# Antibody Fv edits against a bacterial DUF2849 domain-containing protein

Target, a DUF2849 domain-containing protein: MNLITGNDLKTGAVTWWTGDGWSTLIEDAVDAGDDAEAIATREEAARRVNVPYVVEAAPGPDGTPRPSHIKERVRALGPTVRPDLTLKPDDPQAIEQVI

Starting Fv, with VH and VL each numbered sequentially: VH: EVQLVESGGGLVQPGGSLRLSCAASGFTFKNSDMNWVRQAPGKGLEWVGEITIASKGGTTHYAESVKGRFTISRDDSKNSLYLQMNSLKTEDTAVYYCARDFNYEPPAGDDDDDGDPWGQGTTVTVSS VL: DIVMTQTPLSLSVTPGQPASISCKSSQSVTLYGKFVFLNWVLQKPGQSPQRLIYEASYRDSGVPDRFSGSGSGTDFTLKISRVEAEDVGVYYCMQTLGNTTFGQGTKLEIK

Folding the sequences together gives this model.
Amino acid sequence: MNLITGNDLKTGAVTWWTGDGWSTLIEDAVDAGDDAEAIATREEAARRVNVPYVVEAAPGPDGTPRPSHIKERVRALGPTVRPDLTLKPDDPQAIEQVI
Amino acid sequence: EVQLVESGGGLVQPGGSLRLSCAASGFTFKNSDMNWVRQAPGKGLEWVGEITIASKGGTTHYAESVKGRFTISRDDSKNSLYLQMNSLKTEDTAVYYCARDFNYEPPAGDDDDDGDPWGQGTTVTVSS
Amino acid sequence: DIVMTQTPLSLSVTPGQPASISCKSSQSVTLYGKFVFLNWVLQKPGQSPQRLIYEASYRDSGVPDRFSGSGSGTDFTLKISRVEAEDVGVYYCMQTLGNTTFGQGTKLEIK
């Protein structure tokens, strides 16, 4: 799977391409396939995302996309990498999904 | 199958230059951060540096022992990683390995992926 | 740089007996109590290195289940439940949280 991640222009939150927009929840992310680089370029040019890039992933145990790279799994925890703040800080299920 | 093949090693005098190449196949090279690691004769492994994927800016990081003398680059159209070594010292004598991203986990249920592959190495000897 | 310290630096083991290798980092390589930036690598005689364990405790594909990793924070252990002749080589722990660094290596030999 080829996911696309970047940062929201206003909030700086980690965000994921959903096929028709951007979501802070990795469970909303879709496989962009071979079009991933073109979509990232288009979305950045349209100023809908900041510094987008392609992330390799596979379906996790519950079908949620799981990035192959540990640093991208850390990003998936929440809206900022710094680092004690996540969208799901008290949800053990969310942490399990990214591991 | 995933393969990394280093080349360009040889004998060079102190103060000289050498360029190493690493040819990659069997994985999507442009989506992987890449590393150089070296091993001096009879010694342990020493990380030389890394280069990130182009979409993350192609940022490079280096061990302090090589900073300012070595430059890592990549050509995604050729699936190739490079190490330019300048101002070589005798302590740069080593086998040089390229390696795929150390943080990449193998896909579940896929036994064609041998994990984090390393090349066979290429030998650099810096001697007068 | 994060310094990785391995003990022992060499082991001589009778075939079929267990082996244990310790690795300590100069600072935590575990982020948020969960993400562990610690790998184990084996270099067999005359071969390139190969990863055995990633994220402290997960075996790479094709690694026998007699190998197990454990630990968190700064203290890590690689165990081999029953050493075989093919296990000889030098074992390295490595961290990838910062710029990658390796331990000094532990040479495993058969007695």
């Amino acid at each position: 799977m080829n996911l696309i991640t970047g940062n929201d222009l206003k909030t700086g939150a980690v965000t994921w391409w959903t096929g028709d927009g951007w979501s802070t929840l990795i469970e909303d992310a879709v496989d962009a396939g071979d079009d991933a680089e073109a979509i990232a370029t288009r979305e950045e040019a349209a100023r809908r995302v900041n510094v987008p890039y392609v992330v390799e992933a596979a379906p996790g145990p519950d079908g949620t996309p799981r990035p192959s790279h540990i640093k991208e799994r850390v990003r998936a925890l929440g809206p900022t990498v710094r680092p004690d703040l996540t969208l799901k800080p008290d949800d053990p299920q969310a942490i399990e999904q990214v591991i | 199958e995933v393969q990394l093949v280093e080349s360009g090693g040889g004998l060079v005098q102190p103060g000289g230059s050498l360029r190493l190449s690493c040819a990659a196949s069997g994985f999507t090279f442009k989506n992987s951060d890449m590393n150089w690691v070296r091993q001096a004769p009879g010694k342990g492994l020493e990380w030389v540096g890394e280069i990130t994927i182009a979409s993350k800016g192609g940022t490079t990081h280096y061990a302090e022992s090589v900073k300012g003398r070595f430059t890592i680059s990549r050509d995604d159209s050729k699936n190739s990683l490079y190490l330019q070594m300048n101002s070589l010292k005798t302590e740069d004598t080593a086998v040089y390995y390229c390696a795929r991203d150390f943080n990449y986990e193998p896909p579940a249920g896929d036994d064609d992926d041998d994990g984090d592959p390393w090349g066979q190495g290429t030998t650099v000897t810096v001697s007068s | 740089d994060i310094v990785m310290t391995q003990t022992p630096l060499s082991l001589s083991v009778t075939p079929g007996q267990p082996a244990s290798i310790s690795c300590k980092s100069s600072q935590s390589v575990t982020l948020y109590g969960k993400f562990v930036f610690l790998n184990w690598v084996l270099q067999k005689p005359g071969q390139s290195p190969q990863r055995l364990i990633y994220e402290a405790s997960y075996r790479d594909s094709g690694v026998p289940d007699r190998f197990s990793g454990s630990g968190s924070g700064t203290d890590f252990t690689l165990k081999i439940s029953r050493v075989e002749a093919e296990d000889v080589g030098v074992y390295y722990c490595m961290q990838t949280l910062g710029n990658t660094t390796f331990g000094q290596g532990t040479k495993l030999e058969i007695k």

All structures and binding effects described here were predicted by computation, and none was measured.

## VL F35→Y + VL F37→N

Both phenylalanines sat in CDR-L1, where VL F35 lay against target I70, R73, V74 and L77, and VL F37 against target I70 and K71. With these two edits, predicted binding weakened sharply, and the starting design remained the incumbent. The variant could not be placed reliably on the target. Adding polar groups over a largely hydrophobic patch was probably costly, though the two effects could not be separated.

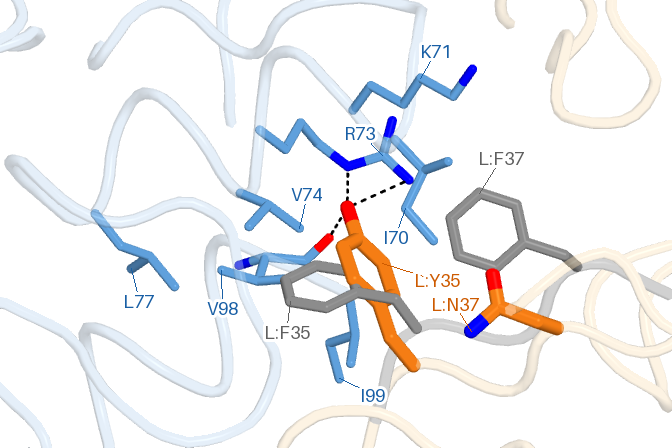
VL F35→Y + VL F37→N near target I70, K71, R73, V74 and L77, with old side chains in gray, new ones in orange and target residues in blue. In every panel, a dashed line is a polar contact in that particular model; the text follows the consensus of the predictions, so the two can differ.

## VH N103→H + VH E105→W

In CDR-H3, VH N103 rested on target H69 and I70. VH E105 formed salt bridges with target R66 and R73, and both touched target S68 and shared a backbone hydrogen bond with it. Taken as a pair, the edits were predicted to bind less tightly than the incumbent and were dropped. No dependable pose emerged. Either larger side chain might have crowded the loop against the target.

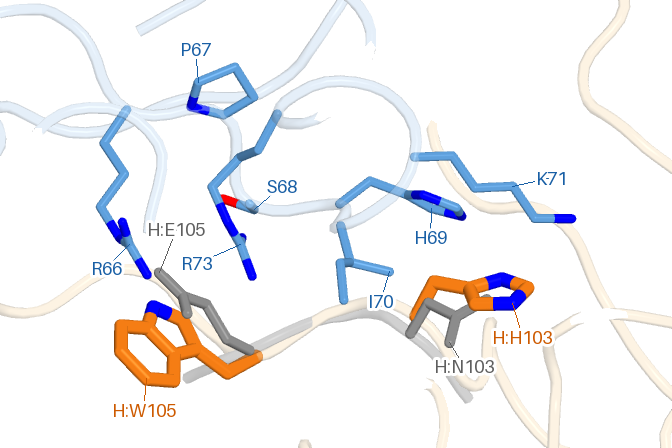
VH N103→H + VH E105→W, laid onto the earlier pose, near target R66, S68, H69, I70 and R73.

## VH N31→D

VH N31, in CDR-H1, only grazed target E37, V54 and E56. When aspartate was introduced, predicted binding stayed level, so the incumbent stood. The pose shifted, with the new acid close to the like charge of target E37, while VH K30 gained a salt bridge to that same glutamate. Repulsion and attraction may have roughly cancelled.

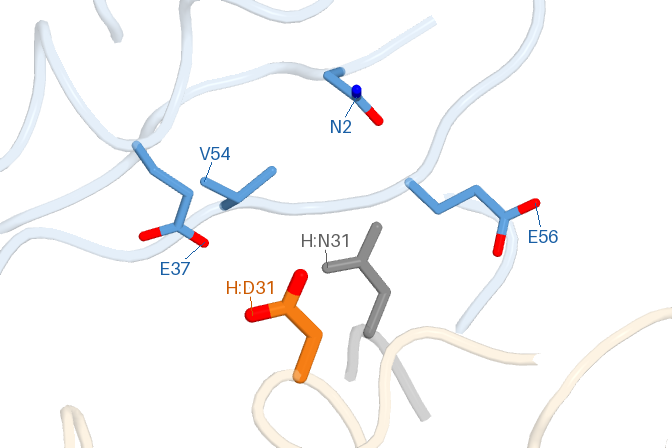
VH N31→D with target N2, E37, V54 and E56.

## VL T96→V

VL T96, in CDR-L3, made only marginal contact with target K71. Put simply, valine left the modelled binder sticking much as before, and it was not kept. Contact with target K71 stayed marginal, and elsewhere VH Y104 came to rest on target H69. Valine is about the size of threonine, which probably made the exchange easy to accommodate.

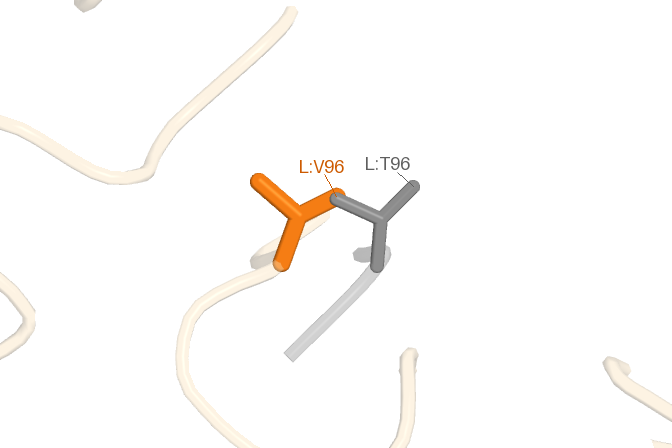
VL T96→V, with no target residue near enough to be drawn.

## VH N31→K

This edit put a positive charge where VH N31 had brushed target E37, V54 and E56. With lysine, computed binding held steady, and the incumbent was unchanged. The lysine skimmed target E37 and V54 without forming a salt bridge. In a shifted pose, VH E50 paired with target K88, and VH H61 met target K88 and D91, for no net gain. Charge of either sign seemed to offer little here.

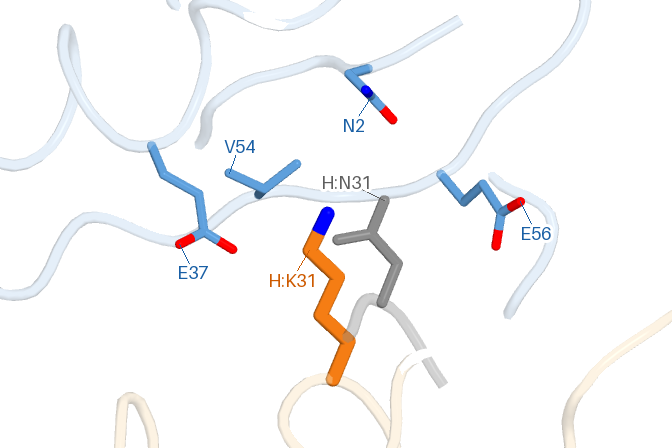
VH N31→K with target N2, E37, V54 and E56.

## VH E105→P

VH E105 bridged target R66 and R73 and was bonded to the backbone of target S68. Taken alone, the proline variant was expected to bind about as tightly as the incumbent, and it was set aside. Proline still lay against target S68, but it has neither a charge nor a backbone NH, and the salt bridges and hydrogen bond disappeared. New contacts may have compensated: VH K30 paired with target E37, and VH Y104 leaned on target H69.

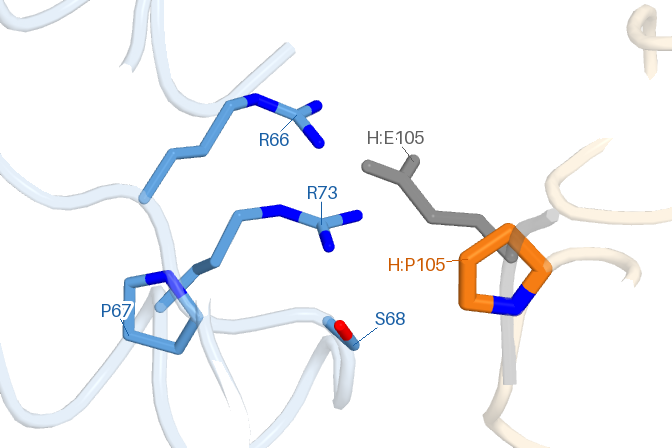
VH E105→P with target R66, P67, S68 and R73.

## VH S55→G + VH E105→Y

VH S55, in CDR-H2, sat against target Y53, while VH E105 engaged target R66, S68 and R73. Introducing both edits gave steady predicted binding, and the variant was not adopted. Glycine lightly touched target V51, P52 and Y53. Tyrosine lost the salt bridges but kept the backbone bond to target S68 and settled against target I70, while VL Y32 reached target R82. The added packing may have offset the lost charge pairs.

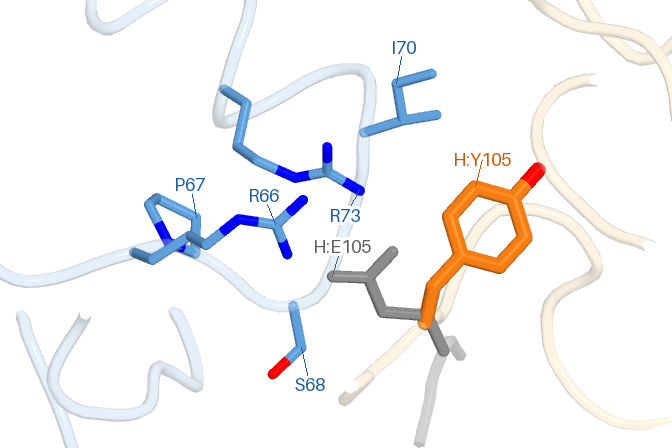
VH E105→Y with target R66, P67, S68, I70 and R73.

## VL T96→W

Here the largest side chain replaced VL T96, which had scarcely reached target K71. In short, tryptophan made the binder stick less tightly in the prediction, and threonine stayed. The complex was too uncertain to read contacts from. Since valine had been tolerated, bulk was a likelier problem than loss of the hydroxyl.

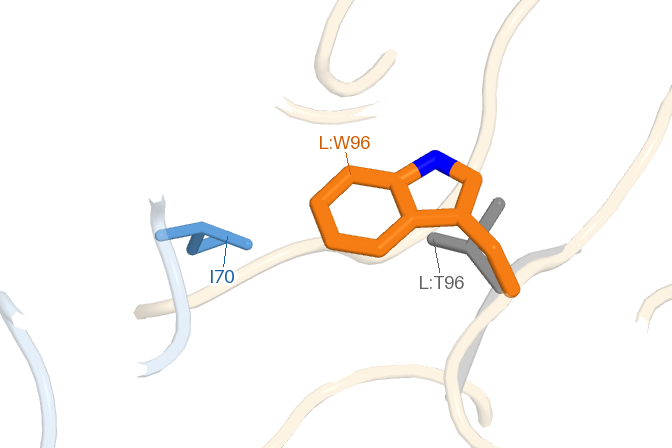
VL T96→W, laid onto the earlier pose, with target I70.

## VH Y104→S

VH Y104, in CDR-H3, hydrogen-bonded to target E56 and lay against both that residue and target S68. With serine, predicted binding improved greatly, and this variant became the incumbent. Serine kept only the contact with target S68, and neighbouring VH E105 stopped packing against that residue. These losses did not explain the gain. One possibility was that a smaller side chain let the loop seat with less strain.

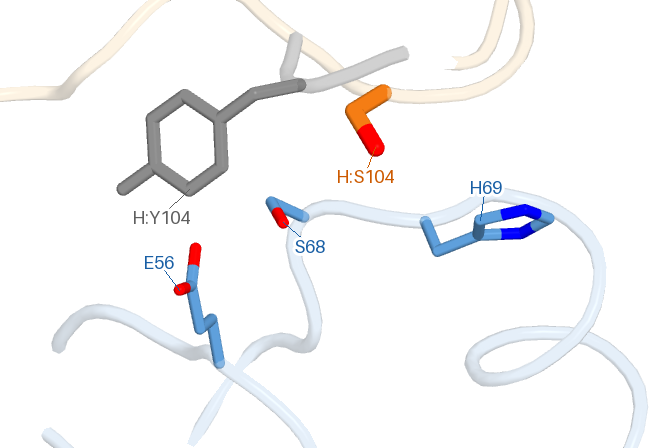
VH Y104→S with target E56, S68 and H69.

## VH D101→Q + VL L97→S

In the new incumbent, VH D101 of CDR-H3 just reached target H69, and VL L97 of CDR-L3 brushed target T86 and L87. Taken together, the edits gave a variant expected to bind less tightly, and neither was kept. Glutamine pressed against target H69, serine had no lasting target contact, and in the shifted pose VH N103 lost its packing against target H69. Glutamine may have displaced that neighbour, although removing the leucine could also have mattered.

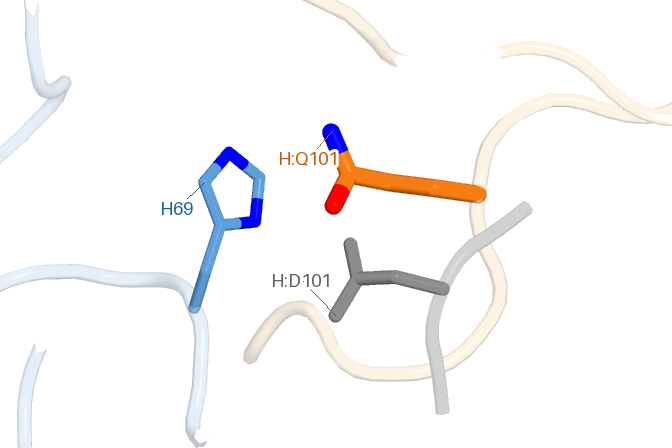
VH D101→Q with target H69.

## VL F35→L

The ring of VL F35 covered I70, R73, V74 and L77 on a target helix. When leucine was introduced, the prediction was looser binding, so phenylalanine stayed. Leucine retained target I70 and V74 and reached target I99, but lost target R73 and L77. Hydrophobicity alone seemed insufficient, and the broad, flat ring probably spanned this helix face better.

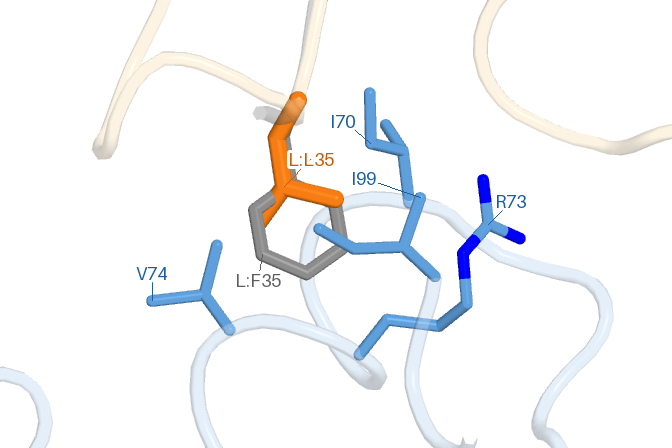
VL F35→L, with the old binder laid onto the new pose, near target I70, R73, V74 and I99.

## VL K34→F

VL K34, in CDR-L1, made a glancing contact with target L77. Put simply, phenylalanine left the binder's predicted grip as it was, and the edit was not carried forward. The ring likewise only skirted target L77, suggesting that this position was too peripheral for added hydrophobic surface to be buried.

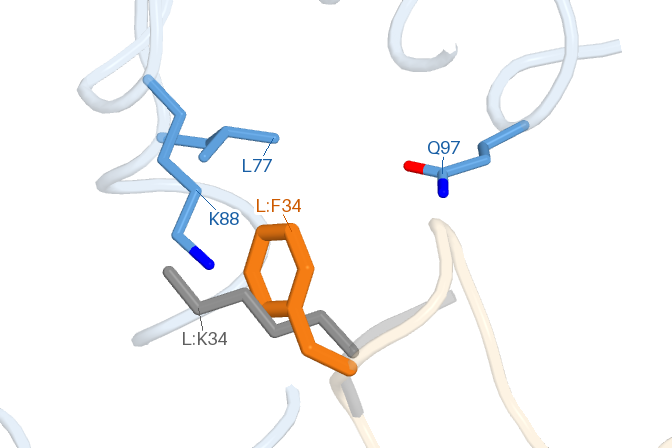
VL K34→F, with the old binder laid onto the new pose, near target L77, K88 and Q97.

## VH N31→T + VL F35→D

VH N31 lay at the fringe of target E37 and E56, whereas VL F35 packed against target I70, R73, V74 and L77. With both edits, modelled binding weakened greatly, and the incumbent stood. No trustworthy pose was obtained. Replacing a ring with a short acid over hydrophobic residues was the likelier cause, in line with the leucine result, but threonine was never examined separately.

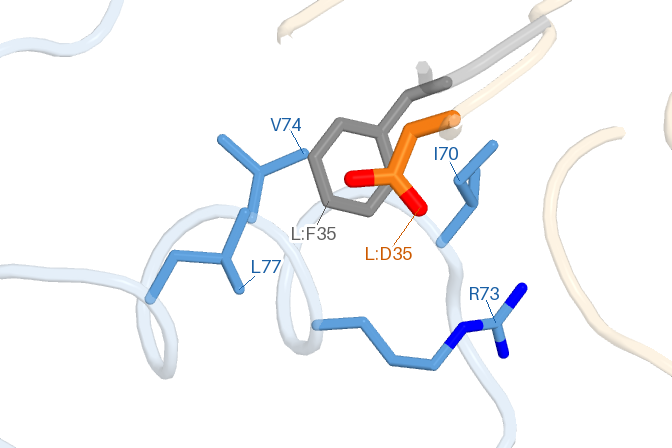
VL F35→D with target I70, R73, V74 and L77.

## VH D33→E

VH D33, in CDR-H1, hardly reached target H69. Taken alone, the glutamate variant was predicted to bind more tightly than the incumbent, and it took over, carrying VH S104 with it. The new side chain hydrogen-bonded to target H69. Because the charge was unchanged, the benefit probably came from reach: one extra methylene brought the carboxylate within bonding distance of the histidine.

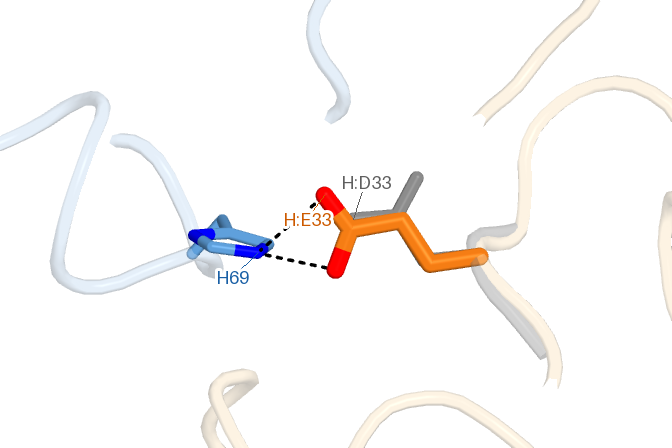
VH D33→E with target H69.

## VH A108→M

VH A108, in CDR-H3, had no persistent contact with the target. Introducing methionine gave essentially unchanged computed binding, and alanine was retained. The longer side chain did reach target A58, but so small a contact may only have repaid the cost of ordering a flexible residue.

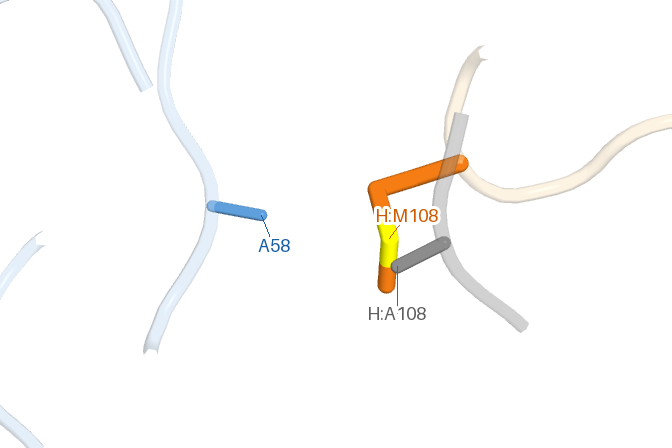
VH A108→M with target A58.

## VH N31→Y + VH S55→G

In this incumbent, VH N31 hydrogen-bonded to target E56, and VH S55 rested on target Y53. Put simply, the pair made the modelled binder stick more tightly, and both edits entered the incumbent.

Tyrosine hydrogen-bonded to target E37 and lay across target E37, V54 and E56, while glycine only skimmed target V51, P52 and Y53. VL L31 and VL Y32 lost their packing against target V74. A ring with a polar tip plausibly filled a space that aspartate and lysine had not. However, neither edit was made alone, so the gain belonged to the pair.

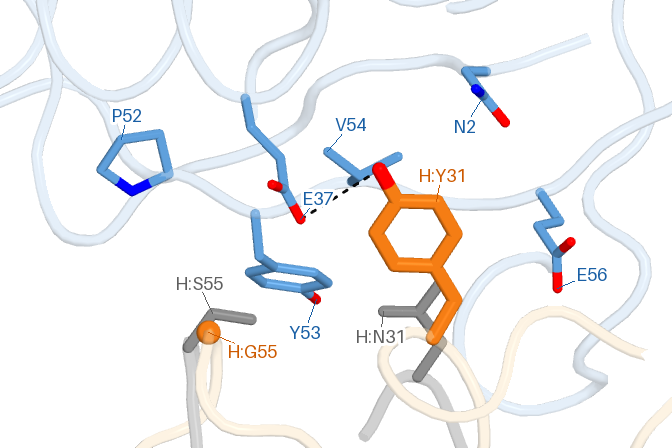
VH N31→Y + VH S55→G with target E37, P52, Y53, V54 and E56.

## VL E55→W

VL E55, in CDR-L2, touched target I70 and formed a salt bridge with target R73. With tryptophan, predicted binding weakened, and glutamate was kept. The indole lay against both target residues but could not replace the charge pair. VH E105 also lost its salt bridge to target R66 and its packing against target R73. This basic patch seemed better served by an acid at VL position 55 than by more bulk.

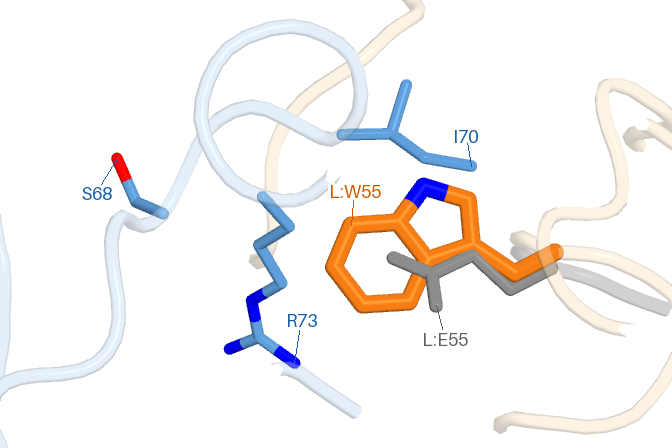
VL E55→W with target S68, I70 and R73.

## VH K56→Y + VH S104→Y

VH K56, in CDR-H2, lay along target Y53 and formed a salt bridge with target E72, while VH S104 touched target S68. Taken as a whole, this variant was expected to bind far less tightly than the incumbent, and it was discarded.

VH Y56 hydrogen-bonded to target Y53 and E72 and still packed against the former, and VH Y104 touched target S68. VH D101 gained contact with target H69, but VH E33 lost both its bond and its packing there, and VH N103 lost a backbone bond to target I70. Restoring tyrosine at VH position 104 reversed an earlier large gain and probably contributed, though losing the lysine's charge may also have hurt.

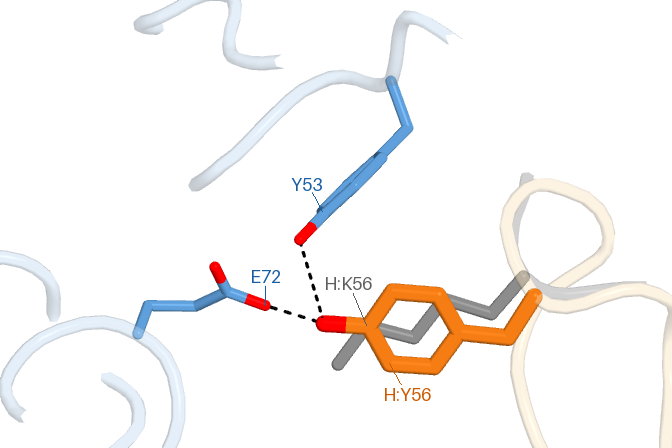
VH K56→Y, with the old binder laid onto the new pose, near target Y53 and E72.

## VH N31→Y + VH D33→E + VH S55→G + VH Y104→S

The best design overall carried these four edits and an unchanged VL. It was predicted to bind far more tightly than the starting Fv, and its interface was modelled with confidence.

Final sequence: VH: EVQLVESGGGLVQPGGSLRLSCAASGFTFKYSEMNWVRQAPGKGLEWVGEITIAGKGGTTHYAESVKGRFTISRDDSKNSLYLQMNSLKTEDTAVYYCARDFNSEPPAGDDDDDGDPWGQGTTVTVSS VL: DIVMTQTPLSLSVTPGQPASISCKSSQSVTLYGKFVFLNWVLQKPGQSPQRLIYEASYRDSGVPDRFSGSGSGTDFTLKISRVEAEDVGVYYCMQTLGNTTFGQGTKLEIK

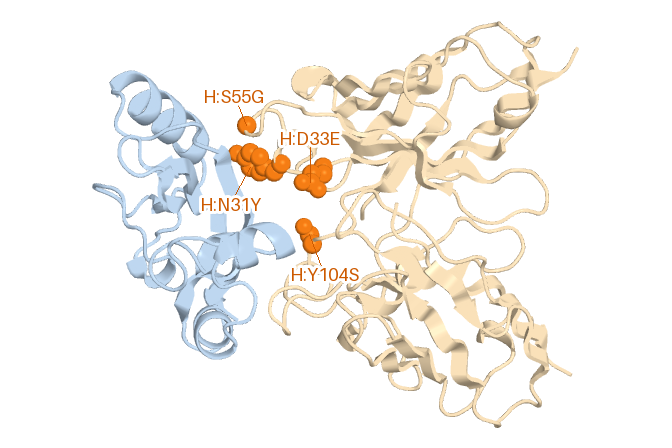
The whole final complex, with the target in pale blue, the binder in pale orange and the side chains that differ from the start as orange spheres.

## What the predictions favored for this target

On the target helix spanning I70 to L77, the predictions favored aromatic cover flanked by complementary charges. VL F35 and VL F37 supplied the rings, and VL Y32 extended the cover to target L77 and L85. VL E55 paired with target R73, and VH K56 with target E72, while VH I53 and VH K56 both lay against target Y53.

At the target's S68 and H69 loop, size and reach appeared to matter most. The preferred residues were a small serine at VH 104 and a glutamate at VH 33 long enough to bond to the histidine, with VH N103 holding target H69 and I70. VH E105 bridged target R66 and R73, although proline could replace it without predicted loss. Near target E37, V54 and E56, tyrosine at VH 31 was favored in combination with glycine at VH 55, and VH K30 added a salt bridge to target E37.

The predictions argued against leucine at VL 35 and tryptophan at VL 55 or VL 96. They also disfavored every combination that made the CDR-L1 phenylalanine positions more polar, replaced VH D101 or VH N103, or returned a large ring to VH 104. Charges at VH 31 and extra hydrophobic surface at VL 34 or VH 108 brought no predicted benefit.